# Shaping a minibinder for ribosomal protein bS6

The target is small ribosomal subunit protein bS6 from an Acidobacteriota bacterium.

Target sequence: MLMKTYEVMFIIIPNAAEEEIDKVIGQMEAGVKSMQGEVVSVEKMGKRKLAYRIGKFEEGFYVLFNIKANGEVVKEFERRLRVADSVLRYITVRVDKALKRVEKVKAIRLKKVRRKSRGVQPEATATGI

Starting binder sequence: GEEEEEEYELETAEDYIKYAEDMLEEAKEIGNEKLIKLYSLLLEVAKTAKDPYWIFYEMMMLAQEYAPEIYEELEEEEEEEEQ

Here is the predicted structure of the unmutated complex.
């Protein structure tokens, strides 16, 4: 049974009542535990301005879960967030490795794409139709 | 790697600012509207939030929205590292 540490950040609509926020959190906690995962911590990070507008919303309520679980538990966690009407967005990061590798690899990949794309225009996706 | 490319180490908000400024300038030269949007928003987040942990999560969400192929490649490479 391979257990790894994940962080899942999700954003709840800003006009949700505190009781609704707590219900969502409780349901997500119960789901992880029922599938033999462990909820290490849950942080209500509060209402914050979104980096970009989602529908009519310019802000949202951010929640951070730290869990120890296998991949199947995480996939079910994400599935439940995806279908929840009050959840605007979510992102999952595996904390022990992903931060270091993601930062380095992303920068390298963007540099390579930039060099090659100077000779190729994305006409099919923008205006080249 | 096989090419002479600068690598970014993104530890502080200032690192993200420099990274976003560079990427935005290149995106404008290429004329990629989605990348222009991504890095314009990332730059704004980095200047406002000042917390590199927060900026990282916002960057990942921005990539998911505006550059999903980059986001998907990062997930696939993570799986390869485990193997």
């Amino acid at each position: 049974m391979l257990m790894k540490t994940y962080e899942v950040m999700f954003i709840i609509i800003p006009n949700a009542a505190e009781e609704e926020i707590d219900k969502v959190i409780g349901q997500m906690e119960a789901g992880v535990k029922s599938m033999q995962g462990e909820v290490v911590s849950v942080e209500k990070m509060g209402k914050r301005k979104l980096a970009y507008r989602i529908g009519k919303f310019e802000e949202g309520f951010y929640v951070l879960f730290n869990i120890k679980a296998n991949g199947e538990v995480v996939k079910e966690f994400e599935r439940r967030l995806r279908v929840a009407d009050s959840v605007l967005r979510y992102i999952t990061v595996r904390v022990d490795k992903a931060l270091k590798r993601v930062e380095k690899v992303k920068a390298i990949r963007l540099k390579k794409v930039r060099r090659k794309s100077r000779g190729v225009q994305p006409e099919a996706t923008a205006t080249g139709i | 790697g096989e090419e002479e490319e600068e690598e970014y180490e993104l530890e502080t908000a200032e690192d993200y600012i420099k990274y976003a400024e560079d990427m935005l300038e290149e995106a404008k030269e290429i004329g990629n509207e989605k990348l222009i949007k991504l890095y314009s928003l990332l730059l704004e987040v980095a200047k406002t939030a000042k917390d590199p942990y927060w900026i990282f999560y916002e960057m990942m969400m921005l990539a998911q929205e505006y550059a999903p192929e980059i986001y998907e490649e990062l997930e696939e490479e993570e799986e390869e590292e485990e193997q």

All structures and binding effects described here are computed predictions, not measurements.

## The binder's opening loop and first helix

How would mutating glutamate 5 to isoleucine and tyrosine 8 to histidine change the interaction with the target? It likely wouldn't change it. Loop position 5 trades the target's Lys111 for Ala107, and position 8 replaces a faint touch on Ala107 with a backbone hydrogen bond to Lys106. The binder resettles, with gains and losses elsewhere that may cancel.

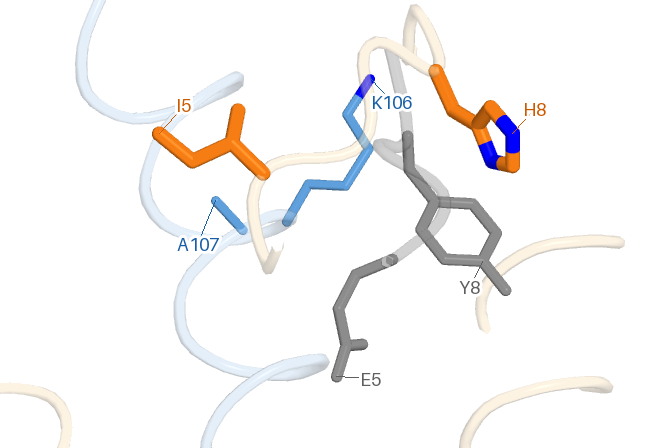
Glutamate 5 to isoleucine and tyrosine 8 to histidine near the target's Lys106 and Ala107, with old side chains gray, new ones orange and target residues blue. Only one of the repeated predictions is pictured each time, with dashes for its possible hydrogen bonds; the description keeps to bonds found in a majority of the models.

Is tyrosine 8 to phenylalanine an upgrade over the parent sequence? No, it is a predicted sideways move. Tyrosine grazes the target's Ala107, and phenylalanine only brushes Lys106 and Arg109, so the hydroxyl seems dispensable.

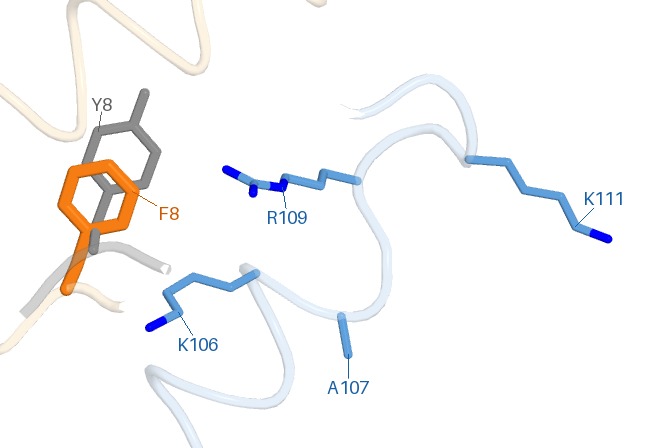
Tyrosine 8 to phenylalanine beside the target's Lys106, Ala107, Arg109 and Lys111.

How does tyrosine 16 to phenylalanine affect the thermodynamic favourability of binding? It is predicted to be unaffected. Although the binder shifts, neither ring at this first-helix position keeps contact with the target.

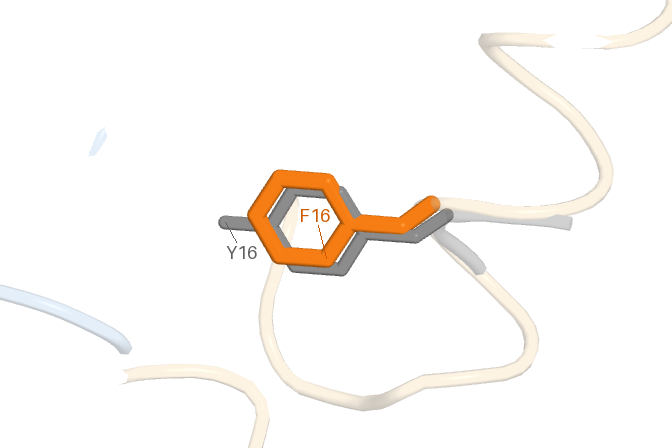
Tyrosine 16 to phenylalanine, with no target residue near enough to show.

What would glutamate 7 to glutamine do to the interaction? Probably nothing appreciable. The uncharged loop residue reaches the target's Lys106, where glutamate had no lasting partner, but the binder's Glu82 slips away from the target's Lys4 and Arg94. The parent sequence is still the starting one.

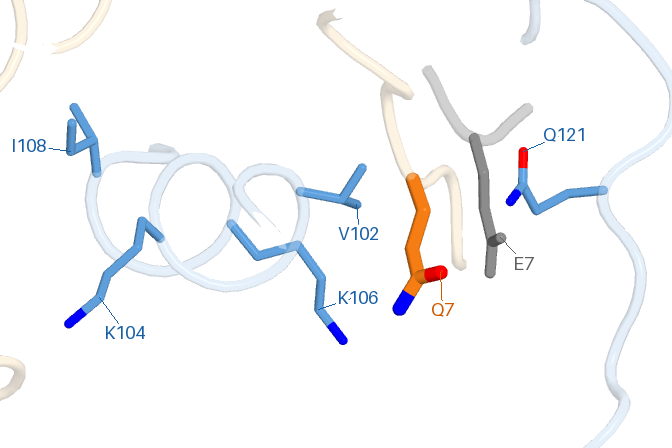
Glutamate 7 to glutamine near the target's Lys104, Lys106 and Ile108.

## The third helix and its neighbours

Is methionine 61 to phenylalanine an upgrade for binding? Yes, it is a predicted upgrade, and this variant becomes the parent sequence. From the third helix, methionine lies against Met9, Ile11 and Ile91 on the target's strands. Phenylalanine keeps those partners and adds Arg89 and Tyr90, suggesting that a broad, rigid ring covers this largely hydrophobic patch better. As the binder adjusts, its Leu62 meets the target's Ala51 and its Tyr66 meets Tyr52.

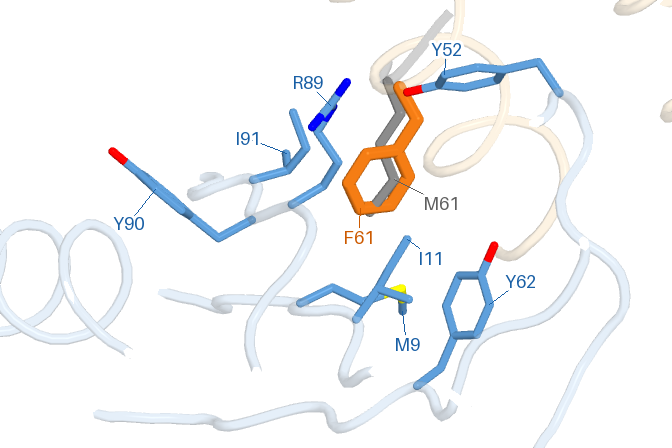
Methionine 61 to phenylalanine among the target's Met9, Ile11, Arg89, Tyr90 and Ile91.

How do tyrosine 53 to proline and glutamate 79 to isoleucine affect the favourability of binding? It drops sharply in the prediction. Position 53, in the third helix, loses the target's Leu64, and position 79, in the fourth, loses a marginal contact with Arg94. Proline may also disturb the helix backbone, but the two mutations' effects cannot be separated.

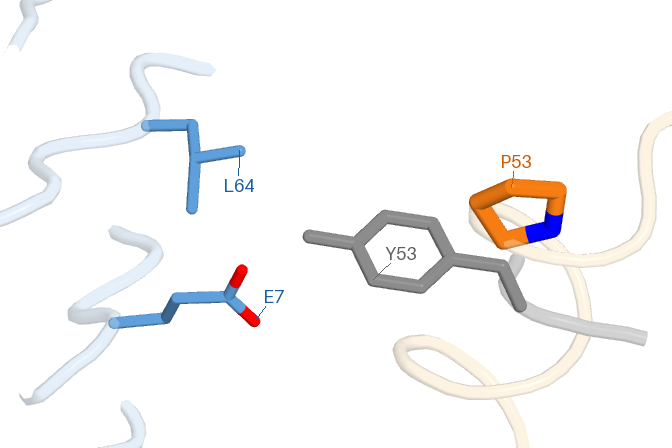
Tyrosine 53 to proline near the target's Glu7 and Leu64.

How would glutamate 78 to aspartate change the interaction? It likely wouldn't. The shorter fourth-helix side chain falls out of reach of the target's Lys97 and Arg101, which glutamate only skims, so there is apparently little to lose.

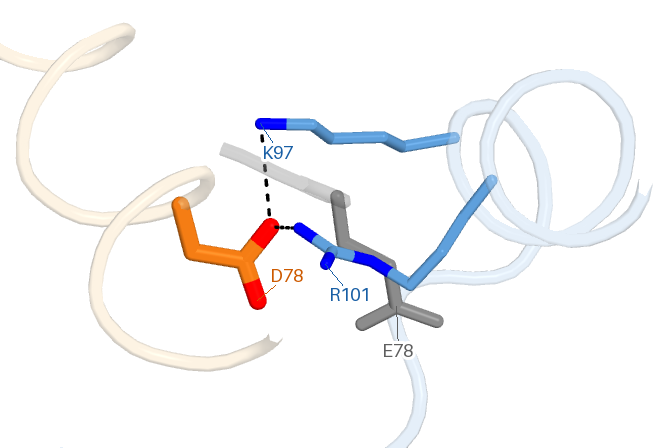
Glutamate 78 to aspartate near the target's Lys97 and Arg101.

Does mutating methionine 23 to glutamate and glutamate 82 to glutamine improve on the parent sequence? No, predicted binding stays level. In the first helix, position 23 exchanges hydrophobic contact with the target's Leu110 for a salt bridge to Arg114, possibly an even trade. Position 82, in the tail, gives up a slight touch on Lys97.

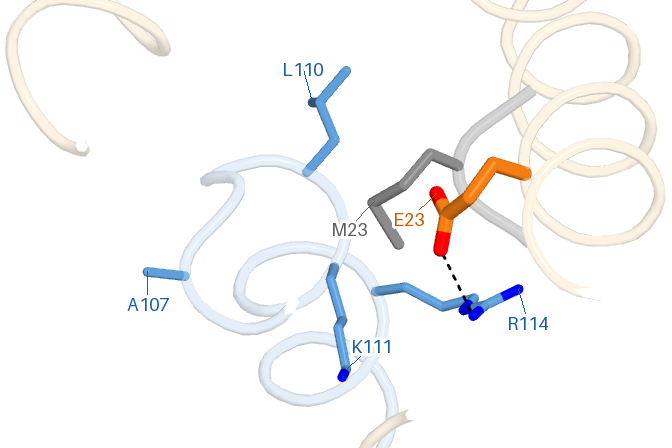
Methionine 23 to glutamate beside the target's Leu110 and Arg114.

What happens to the favourability of binding with tyrosine 53 to isoleucine and isoleucine 70 to valine? It is predicted to go down. Position 53 again loses the target's Leu64, while position 70, in the fourth helix, loses a weak contact with Arg109. Both variants lacking Tyr53 suffer, which hints that its long aromatic side chain matters, though each carries a second mutation.

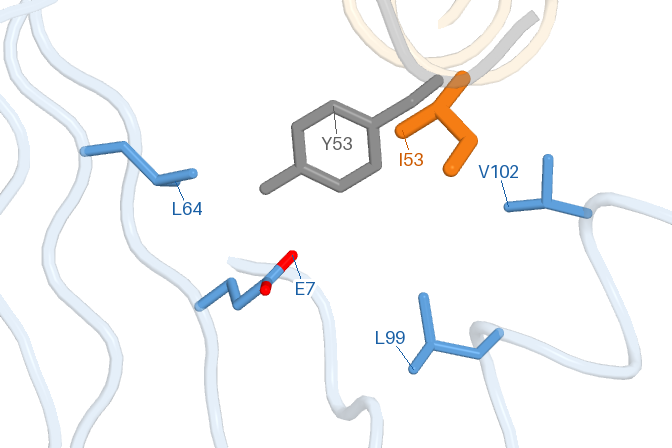
Tyrosine 53 to isoleucine near the target's Glu7, Leu64, Leu99 and Val102.

## Around the target's strands

How would leucine 10 to asparagine and tryptophan 54 to tyrosine change the interaction? They would be expected to weaken it. Loop position 10 loses a glancing contact with the target's Val105. In the third helix, tyrosine retains tryptophan's partners Arg48 and Tyr62 and hydrogen-bonds to the Lys49 backbone, but lets go of Met9 and Met45. Lost hydrophobic coverage is a plausible cause, although neither mutation is tested alone.

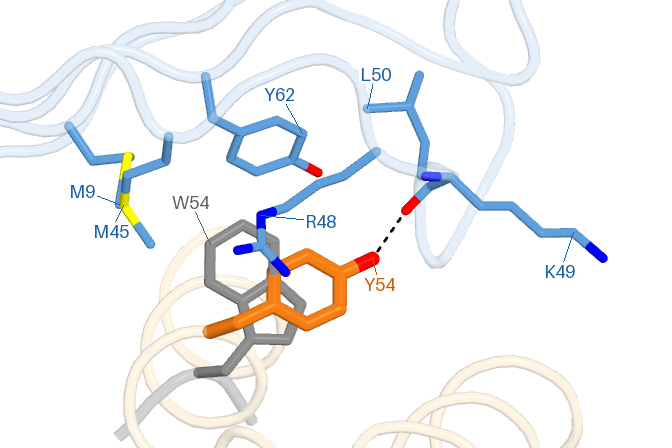
Tryptophan 54 to tyrosine among the target's Met9, Met45, Arg48, Lys49 and Tyr62.

Are leucine 35 to isoleucine and glutamate 58 to glutamine together an upgrade? Yes, a large predicted upgrade, and both carry forward into the parent sequence. Position 35, in the second helix, stays clear of the target with either residue. Position 58, in the third, hydrogen-bonds to the target's Tyr62 before and after. The binder moves, and its Met23 leaves the target's Leu110, but these contacts don't explain the gain. A neutral amide may be cheaper to bury than a charge, yet neither mutation can take the credit alone.

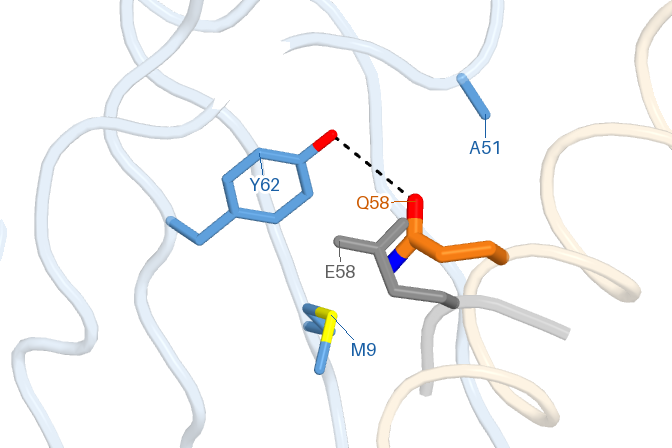
Glutamate 58 to glutamine near the target's Met9, Ala51 and Tyr62.

How is the favourability of binding affected by glutamate 81 to methionine? The prediction leaves it essentially unchanged. Methionine rests against the target's Arg94, where glutamate had no stable contact, but this tail position may be too mobile to profit.

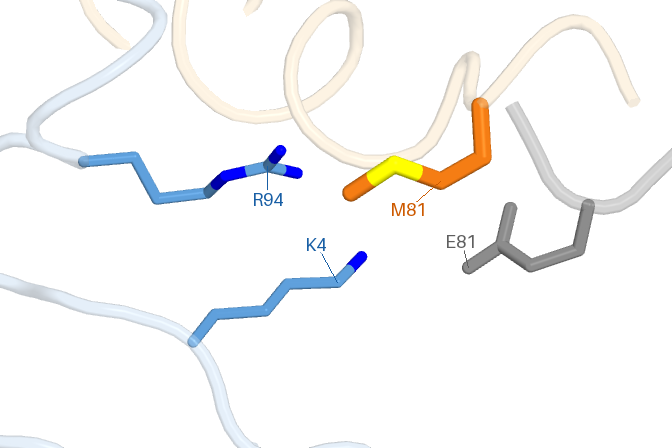
Glutamate 81 to methionine near the target's Lys4 and Arg94.

What would tyrosine 57 to isoleucine do to the interaction? It would weaken it, according to the prediction. This third-helix tyrosine hydrogen-bonds to the target's Glu7 and spreads across Met9, Ile91 and Val93. Isoleucine, shorter and without a hydroxyl, keeps only Met9, so the site seems to reward reach and a polar tip. A new contact between the binder's Tyr39 and the target's Leu110 doesn't compensate.

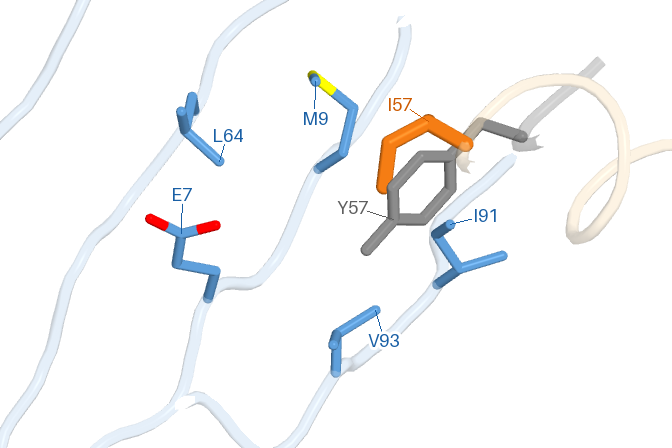
Tyrosine 57 to isoleucine among the target's Glu7, Met9, Ile91 and Val93.

## The rim and centre of the interface

Is glutamate 26 to aspartate an upgrade over the parent sequence? No, it is computed to be a sideways move. This first-helix position, previously without a partner, forms a salt bridge to the target's Arg109. The binder's Glu6 pairs with Arg109 too, and its opening loop makes backbone hydrogen bonds to Val105 and Ala107. Such peripheral bonds may do little more than replace bonds to water.

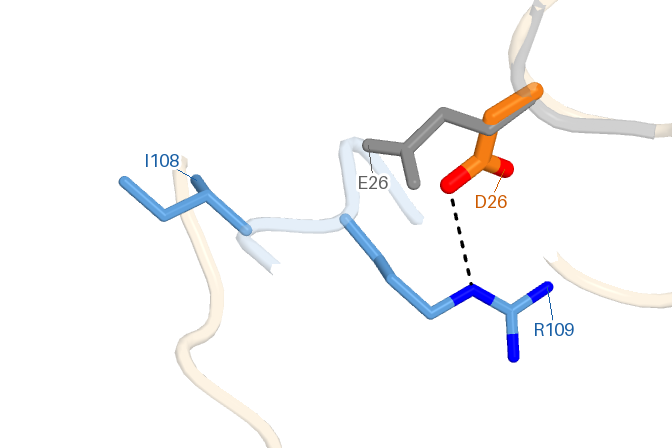
Glutamate 26 to aspartate beside the target's Ile108 and Arg109.

How does phenylalanine 61 to histidine affect the favourability of binding? It is predicted to fall steeply. Histidine holds the target's Ile91 but loses Met9, Ile11, Arg89 and Tyr90, and the binder's Gln64 loses its hydrogen bond to the Tyr90 backbone. Taken with the methionine result, this suggests that the patch needs hydrophobic bulk that a smaller, polar ring cannot supply.

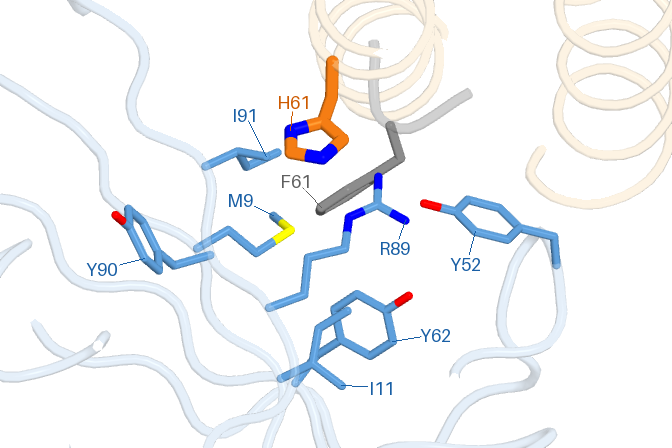
Phenylalanine 61 to histidine among the target's Met9, Ile11, Arg89, Tyr90 and Ile91.

How would alanine 27 to lysine change the interaction? It likely wouldn't. The binder shifts, but neither side chain at this first-helix position engages the target consistently.

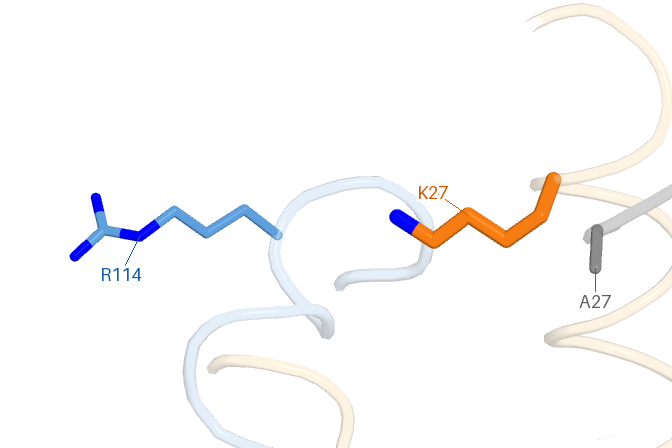
Alanine 27 to lysine near the target's Arg114.

## What bS6 wants from a binder

The best design combines methionine 61 to phenylalanine, leucine 35 to isoleucine and glutamate 58 to glutamine. It is predicted to bind far better than the starting sequence, with a confidently modelled interface.

Final binder sequence: GEEEEEEYELETAEDYIKYAEDMLEEAKEIGNEKIIKLYSLLLEVAKTAKDPYWIFYQMMFLAQEYAPEIYEELEEEEEEEEQ

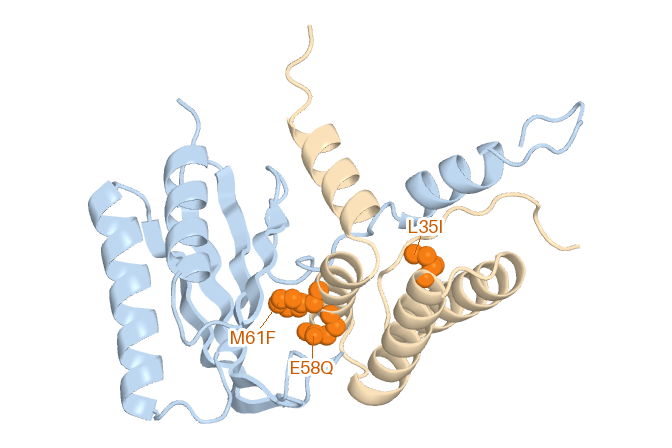
The final complex, with the target pale blue, the binder pale orange and side chains that differ from the start as orange spheres.

The predictions favor an interface carried by the binder's third helix, laid across the target's strands. Position 61 wants a large nonpolar ring over the target's Met9, Ile11 and Ile91. Position 57 suits tyrosine, which covers hydrophobic surface while bonding to the target's Glu7. With less certainty, because their mutations come in pairs, the predictions also favor Tyr53, which ends up bonded to that same glutamate, Trp54 against the target's Met9 and Met45, and Gln58 bonded to the target's Tyr62, accompanied by the binder's Ile35.

The modelled results argue against shrinking these aromatic side chains, putting a polar ring at 61 or introducing proline at 53. Added contacts from the opening loop, first helix or tail, even salt bridges, bring no clear predicted gain.